User: The target is aspartyl-tRNA amidotransferase from Chloroflexota.

Target sequence: MTMKTRLDDDLKQAMRDRDALKRSVIRYIKSEIHNKEIARQSELDEAGVLQVLTAQAQQRRDSIQAYSDAKREDLVEQERAELAIIMEYLPQQLTTGEIADLVNQVVQEVGAEGPNDMKKVMPKLMPHVRGKADGQEVSAMVMEVLKGLVG

Starting minibinder sequence: SPERQAIYDAHDALMARRVSDTSSEGLVAAAFYLQENGGVDDEEHAELINAILDAPGGDVGPIVAVLRERMEEVRQRRRRRIERKLDEAERAQ

Computed backbone of the complex, before any changes:
Amino acid sequence: MTMKTRLDDDLKQAMRDRDALKRSVIRYIKSEIHNKEIARQSELDEAGVLQVLTAQAQQRRDSIQAYSDAKREDLVEQERAELAIIMEYLPQQLTTGEIADLVNQVVQEVGAEGPNDMKKVMPKLMPHVRGKADGQEVSAMVMEVLKGLVG
Amino acid sequence: SPERQAIYDAHDALMARRVSDTSSEGLVAAAFYLQENGGVDDEEHAELINAILDAPGGDVGPIVAVLRERMEEVRQRRRRRIERKLDEAERAQ
């Protein structure tokens, strides 16, 4: 089953369940997929749909932070509920320890010796972490590990 | 309104911080954020990572300009969604 088919099926189920929030979130995701397909003039494959879902999750994380900084906890609660729905479609997220293990494995595999070797590490690491971890956390972990090799 | 402005200011500050650190670590983090958020595609991201790490004489100025331009595009999209959510919240009152 493709993710597009799952989204279609889940939209129908959300309508039957009268789940207005899930219906709204799925419609928004499908609209964003459609917009990207128009811009590319081609259908998204599974990786492209994963990219849309990842971007939609980060959008809610950014909004949560902005609303929290402005002390609007009512809006934070709404965004958290939307984020939880989007996360149902992302692969299981890696823990910090799992990220660290992958980073150390790749650093050893490519023979990295310091921060200048980030360009060797990142292309090898990305297939394992895409959609499964926060990219800023991954890059910070890589730099921390690489800096540790020269100290 | 002052309440809306506080939200916009918080969002703008968050987005500004994403490109404020011009060290290699900060620029790499910004490039990853843009890739994940649709600000650059995978090919552009790879080119940016290589450019950040291989910058001649450590001159990252052109790279910072590109990252800031793409981050501004993301900021504007996110700002428009925030405006819509606030409009919806006001209608429900």

All structures and effects here come from a predictive model, and none from binding measurements. What does replacing binder Glu25 with Asp do?

Reply: Glu25 to Asp is predicted to be tolerated, with no real change. On helix 2, the shorter acid keeps the salt bridge to target Lys147 but no longer rests against Met143, suggesting that this packing matters little. The starting design remains the parent sequence.

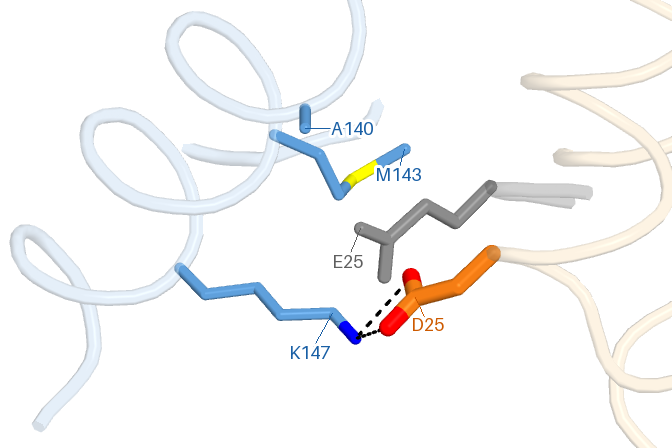
Binder Glu25 to Asp, with the old side chain gray, the new one orange, and target Ala140, Met143 and Lys147 blue. Each close-up shows one of several predicted models, with close polar atoms joined by dashes; the text counts only contacts that most of the models share.

User: What about Arg78 to Asp, on helix 4?

Reply: This variant is predicted to bind better and becomes the parent sequence. Asp keeps the packing against target Gln59 and adds a hydrogen bond to it, which may suit a short side chain. However, a salt bridge to target Asp62 gives way to neighboring like charges, and binder Arg84 loses its hydrogen bond to target Tyr28, so the contacts explain the gain poorly.

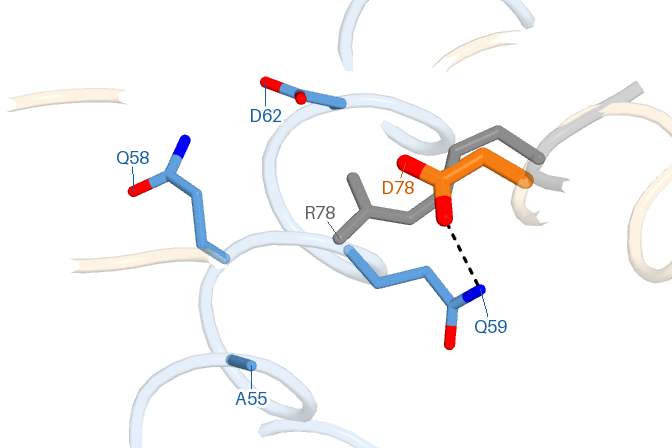
Binder Arg78 to Asp, beside target Gln58, Gln59 and Asp62.

User: And Glu25 to Ser?

Reply: Predicted binding is about the same, so the parent sequence stays. Serine gives up the salt bridge to target Lys147 and only grazes Met143, so even the charge here appears dispensable.

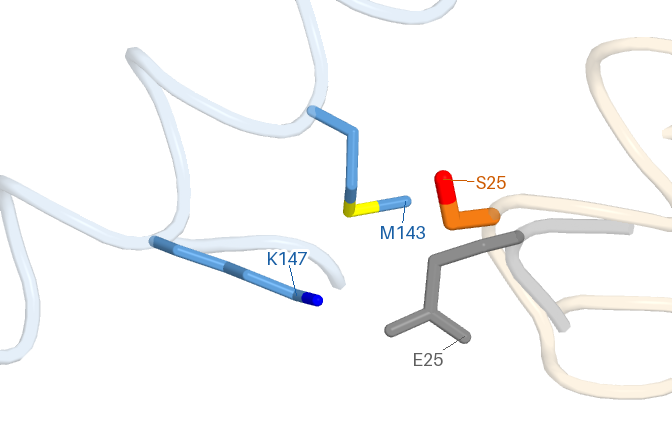
Binder Glu25 to Ser, with target Met143 and Lys147.

User: How do Phe32 to Gln and Leu53 to Met fare together?

Reply: The pair is predicted to be advantageous and is carried forward. On helix 2, Phe32 lies against target Met122 and Ser139, whereas Gln meets Gly135 and Ser139. On helix 3, Met53 retains leucine's contact with target Met118 and also reaches Asn116. A polar amide and a flexible, unbranched methionine may fit these partly polar surfaces better, though neither can be credited alone.

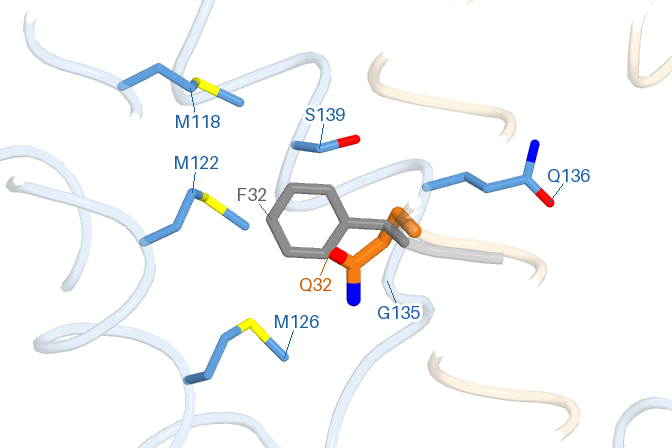
Binder Phe32 to Gln, among target Met122, Met126, Gly135 and Ser139.

User: What happens with Glu25 to Ala plus Asp42 to Trp?

Reply: The variant is predicted to bind worse and is set aside. Ala25 still touches target Met143 but cannot pair with Lys147. On helix 3, Trp42 exchanges a salt bridge with target Arg130 for packing against Met126. Since serine is tolerated at binder position 25, the replacement at 42 is the likelier cause.

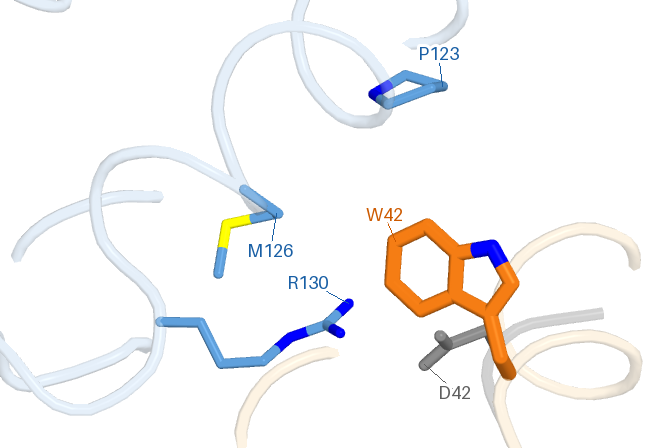
Binder Asp42 to Trp, near target Pro123, Met126 and Arg130.

User: And Gln35 to Phe with Arg81 to Trp?

Reply: These are predicted to be tolerated without benefit, leaving the parent sequence as it is. Phe35, on helix 2, keeps the backbone hydrogen bond to target Gln51 and adds packing against Met126 and Arg130. Trp81, on helix 4, lies along target Tyr28, Gln59 and Arg60 as arginine does, but trades salt bridges to Glu79 and Glu82 for a hydrogen bond to Glu79. Extra packing and less repulsion from target Arg60 may offset that loss.

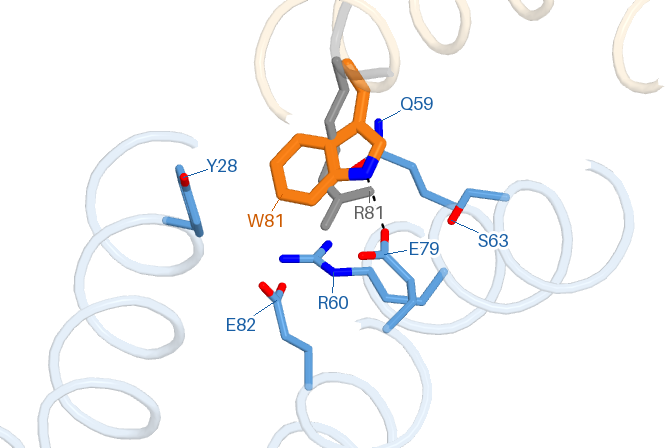
Binder Arg81 to Trp, with target Tyr28, Gln59, Arg60, Glu79 and Glu82.

User: What does Tyr33 to Arg do on helix 2?

Reply: It makes little difference to predicted binding and is not kept. Tyrosine hydrogen bonds to target Asp62, while arginine bonds to Gln58 and Gln136 and forms a salt bridge with Asp134. Binder Asn37 picks up the bond to target Asp62, but binder Arg18 and Glu36 lose theirs to target Gln136 and Gln51, respectively. The polar network seems rearranged with no net gain.

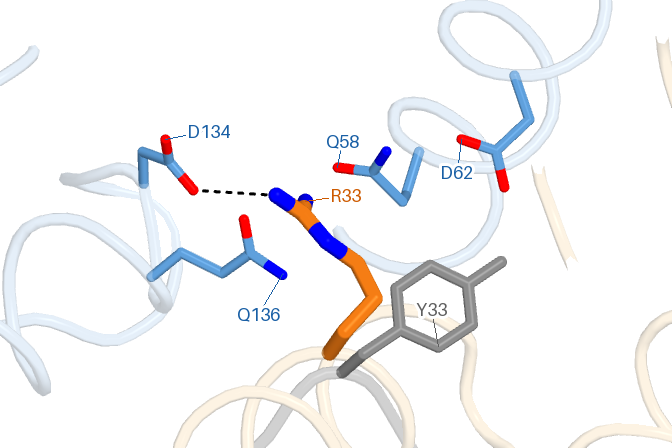
Binder Tyr33 to Arg, among target Gln58, Asp62, Asp134 and Gln136.

User: How about Gln35 to Glu and Asn37 to Ser?

Reply: Together they are predicted to bind better, and both enter the parent sequence. Glu35 preserves the backbone hydrogen bond to target Gln51 and adds a salt bridge to Arg130. Ser37 only skims target Gln58, where asparagine packs, and binder His45 settles against target Met126. The new charge pair is a plausible reason, although its effect is not isolated.

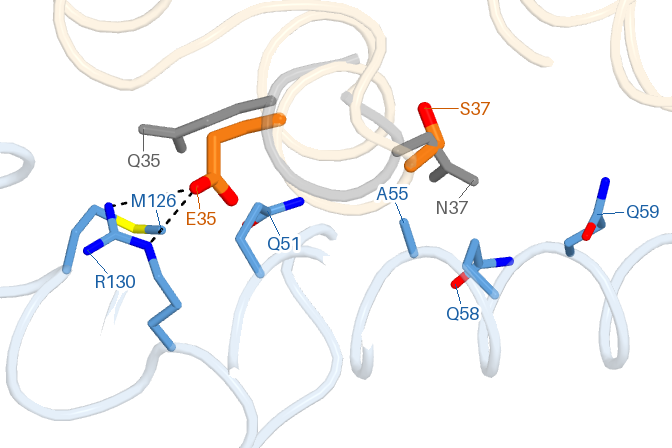
Binder Gln35 to Glu and Asn37 to Ser, with target Gln51, Ala55, Gln58 and Arg130.

User: What about Asn50 to Ser with Arg77 to Ile?

Reply: The predicted effect is neutral, and the parent sequence stands. Before and after, position 50 on helix 3 merely brushes target Lys119, as position 77 on helix 4 does target Gln59. Both seem peripheral to the interface.

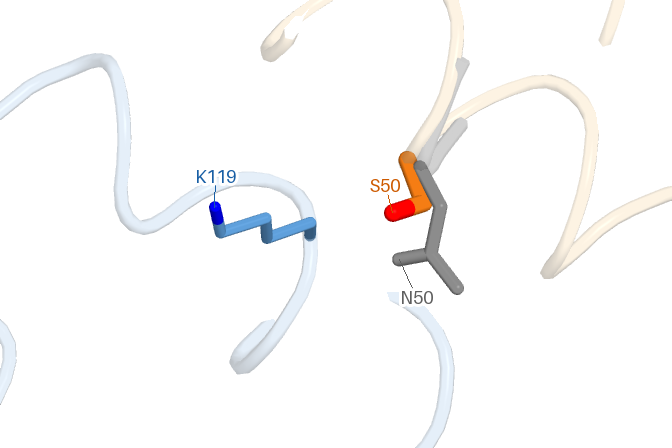
Binder Asn50 to Ser, beside target Lys119.

User: And Gln32 to Phe together with Met53 to Leu?

Reply: Restoring these starting residues is predicted to be damaging, so Gln and Met stay. Phe32 contacts target Met126 in place of Ser139, and Leu53 shifts from target Asn116 and Met118 to Lys119 and Pro123. Binder Val28 and Ile49 also come away from target Met118, suggesting a looser fit around that methionine.

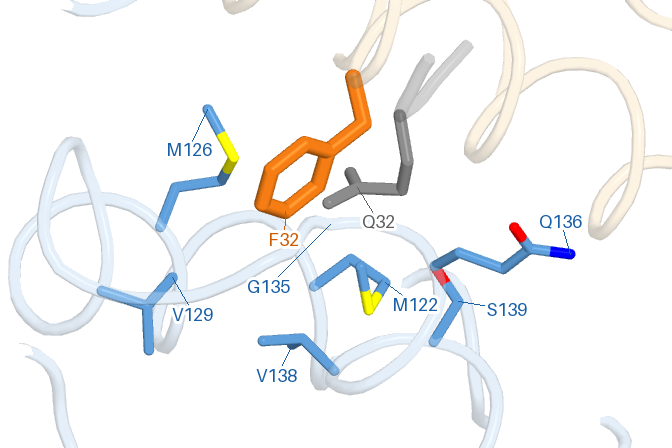
Binder Gln32 to Phe, among target Met122, Met126, Gly135 and Ser139.

User: What comes of Ile49 to Asn plus Arg81 to Ser?

Reply: This combination is predicted to bind worse and is dropped. On helix 3, Ile49 sits against target Met118 and Lys119, while the polar Asn finds no lasting partner. Ser81 hydrogen bonds to target Gln59 but loses the salt bridges to Glu79 and Glu82, although binder Lys85 takes over the pairing with target Glu79. Lost packing, lost charge pairs or both could be responsible.

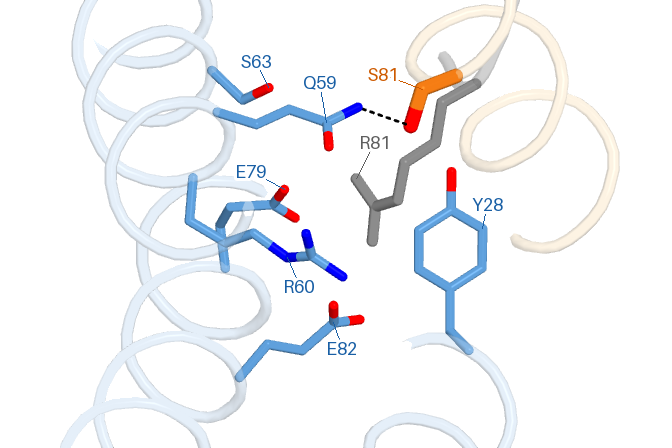
Binder Arg81 to Ser, with target Gln59, Arg60, Glu79 and Glu82.

User: How do Gly38 to Thr and His45 to Leu fare?

Reply: Worse binding is predicted, so neither is kept. In the loop after helix 2, Gly38 lightly touches target Gln51 and Ala55, whereas Thr makes a backbone hydrogen bond to target Lys36. Binder Glu36 loses its backbone bond to target Ala55, perhaps because the loop needs glycine's flexibility. On helix 3, Leu45 also lacks histidine's contact with target Met126, another possible cause.

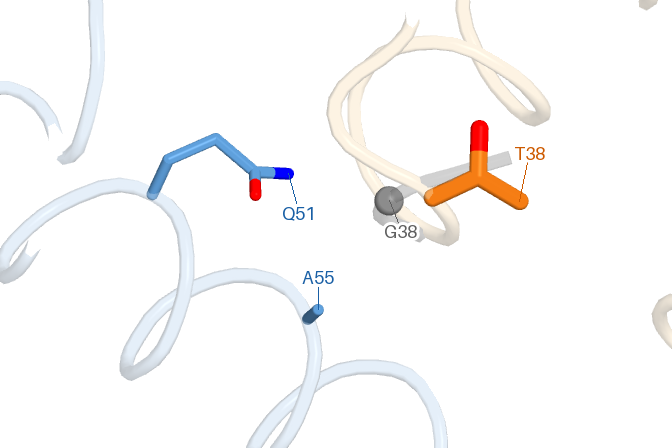
Binder Gly38 to Thr, near target Gln51 and Ala55.

User: What about Glu36 to Tyr with Asp42 to Asn?

Reply: The pair is predicted to be damaging and is not adopted. Tyr36 loses glutamate's hydrogen bond to the backbone of target Gly135, but removes a like charge near Asp134, packs broadly and bonds to the backbones of Val129 and Ala133. Asn42 reduces the salt bridge with target Arg130 to a hydrogen bond. Both variants lacking Asp42 fare worse, hinting that its charge matters, though each has another replacement.

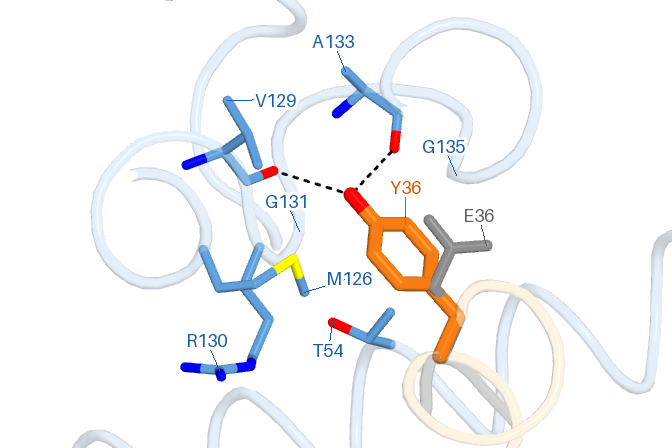
Binder Glu36 to Tyr, among target Thr54, Met126, Val129, Ala133 and Gly135.

User: And Gln32 to Leu with Glu36 to Gly?

Reply: This variant is predicted to bind worse than the parent sequence, which stays. Leu32 gains target Met126 and Val138 but leaves Ser139. Gly36 retains the backbone bond to target Ala55 while losing the bonds to Gln51 and Gly135, and binder helix 3 sheds some packing. The missing polar contacts may be costly, and glycine may also destabilize helix 2.

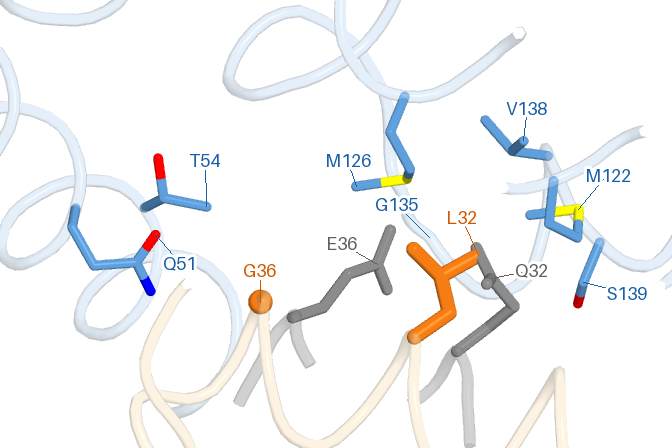
Binder Gln32 to Leu and Glu36 to Gly, with target Gln51, Met126, Gly135, Val138 and Ser139.

User: What do Met53 to Leu and Ile82 to Val do?

Reply: They are predicted to be severely damaging and are not carried forward. Leu53 keeps target Met118 but touches Lys119 instead of Asn116, while binder His45 and Ile49 lose their packing on the target. Position 82, on helix 4, hardly reaches target Tyr67 with either side chain. That points to position 53, where branched leucine may unseat helix 3, though a contribution from Val82 cannot be excluded.

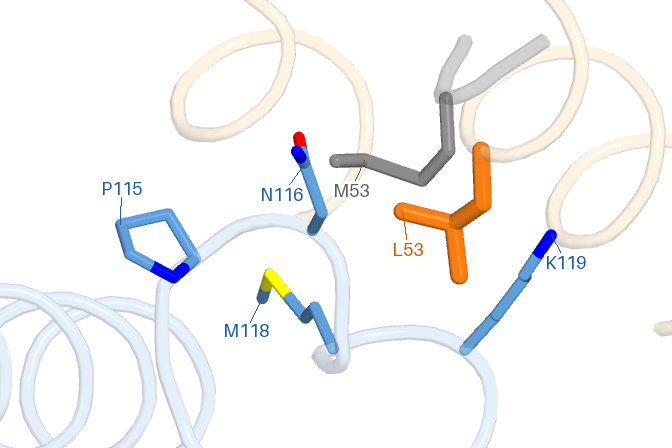
Binder Met53 to Leu, beside target Pro115, Asn116, Met118 and Lys119.

User: Which design is best overall?

Reply: It combines Phe32 to Gln, Gln35 to Glu, Asn37 to Ser, Leu53 to Met and Arg78 to Asp. It is predicted to bind far better than the start, with a confidently modelled interface.

Its sequence is: SPERQAIYDAHDALMARRVSDTSSEGLVAAAQYLEESGGVDDEEHAELINAIMDAPGGDVGPIVAVLRERMEEVRQRDRRRIERKLDEAERAQ

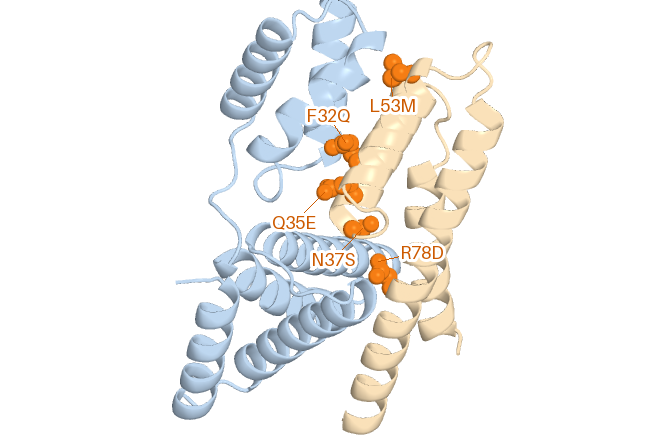
The final complex, with the target pale blue, the binder pale orange and side chains that differ from the start as orange spheres.

User: What does this target want from a binder?

Reply: The predictions favor helix 3 seated against target Asn116, Met118, Lys119 and Met126, using binder Met53, Ile49 and His45. They also favor acids at binder positions 35 and 42 facing target Arg130, polar Gln32 near target Ser139, and Glu36 bonded to the target backbone, followed by small Ser37 and Gly38. These preferences are inferred from paired replacements; only Asp78, facing target Gln59, shows a benefit by itself.

Binder position 81 seems to suit a large side chain that reaches target Glu79. On helix 1, binder Ile7, Ala10 and Leu14 pack along the target from Asp62 to Arg72, and binder Arg18 pairs with target Asp62, but their importance is untested. Binder positions 25, 33, 50 and 77 accept the replacements tried.

The predictions argue against leucine at binder position 53, removing the charge at 42, and combinations that strip packing from helix 3 or hydrogen bonds from Glu36. Added hydrophobic contact at 32, 36 or 42 brings no predicted advantage in these variants.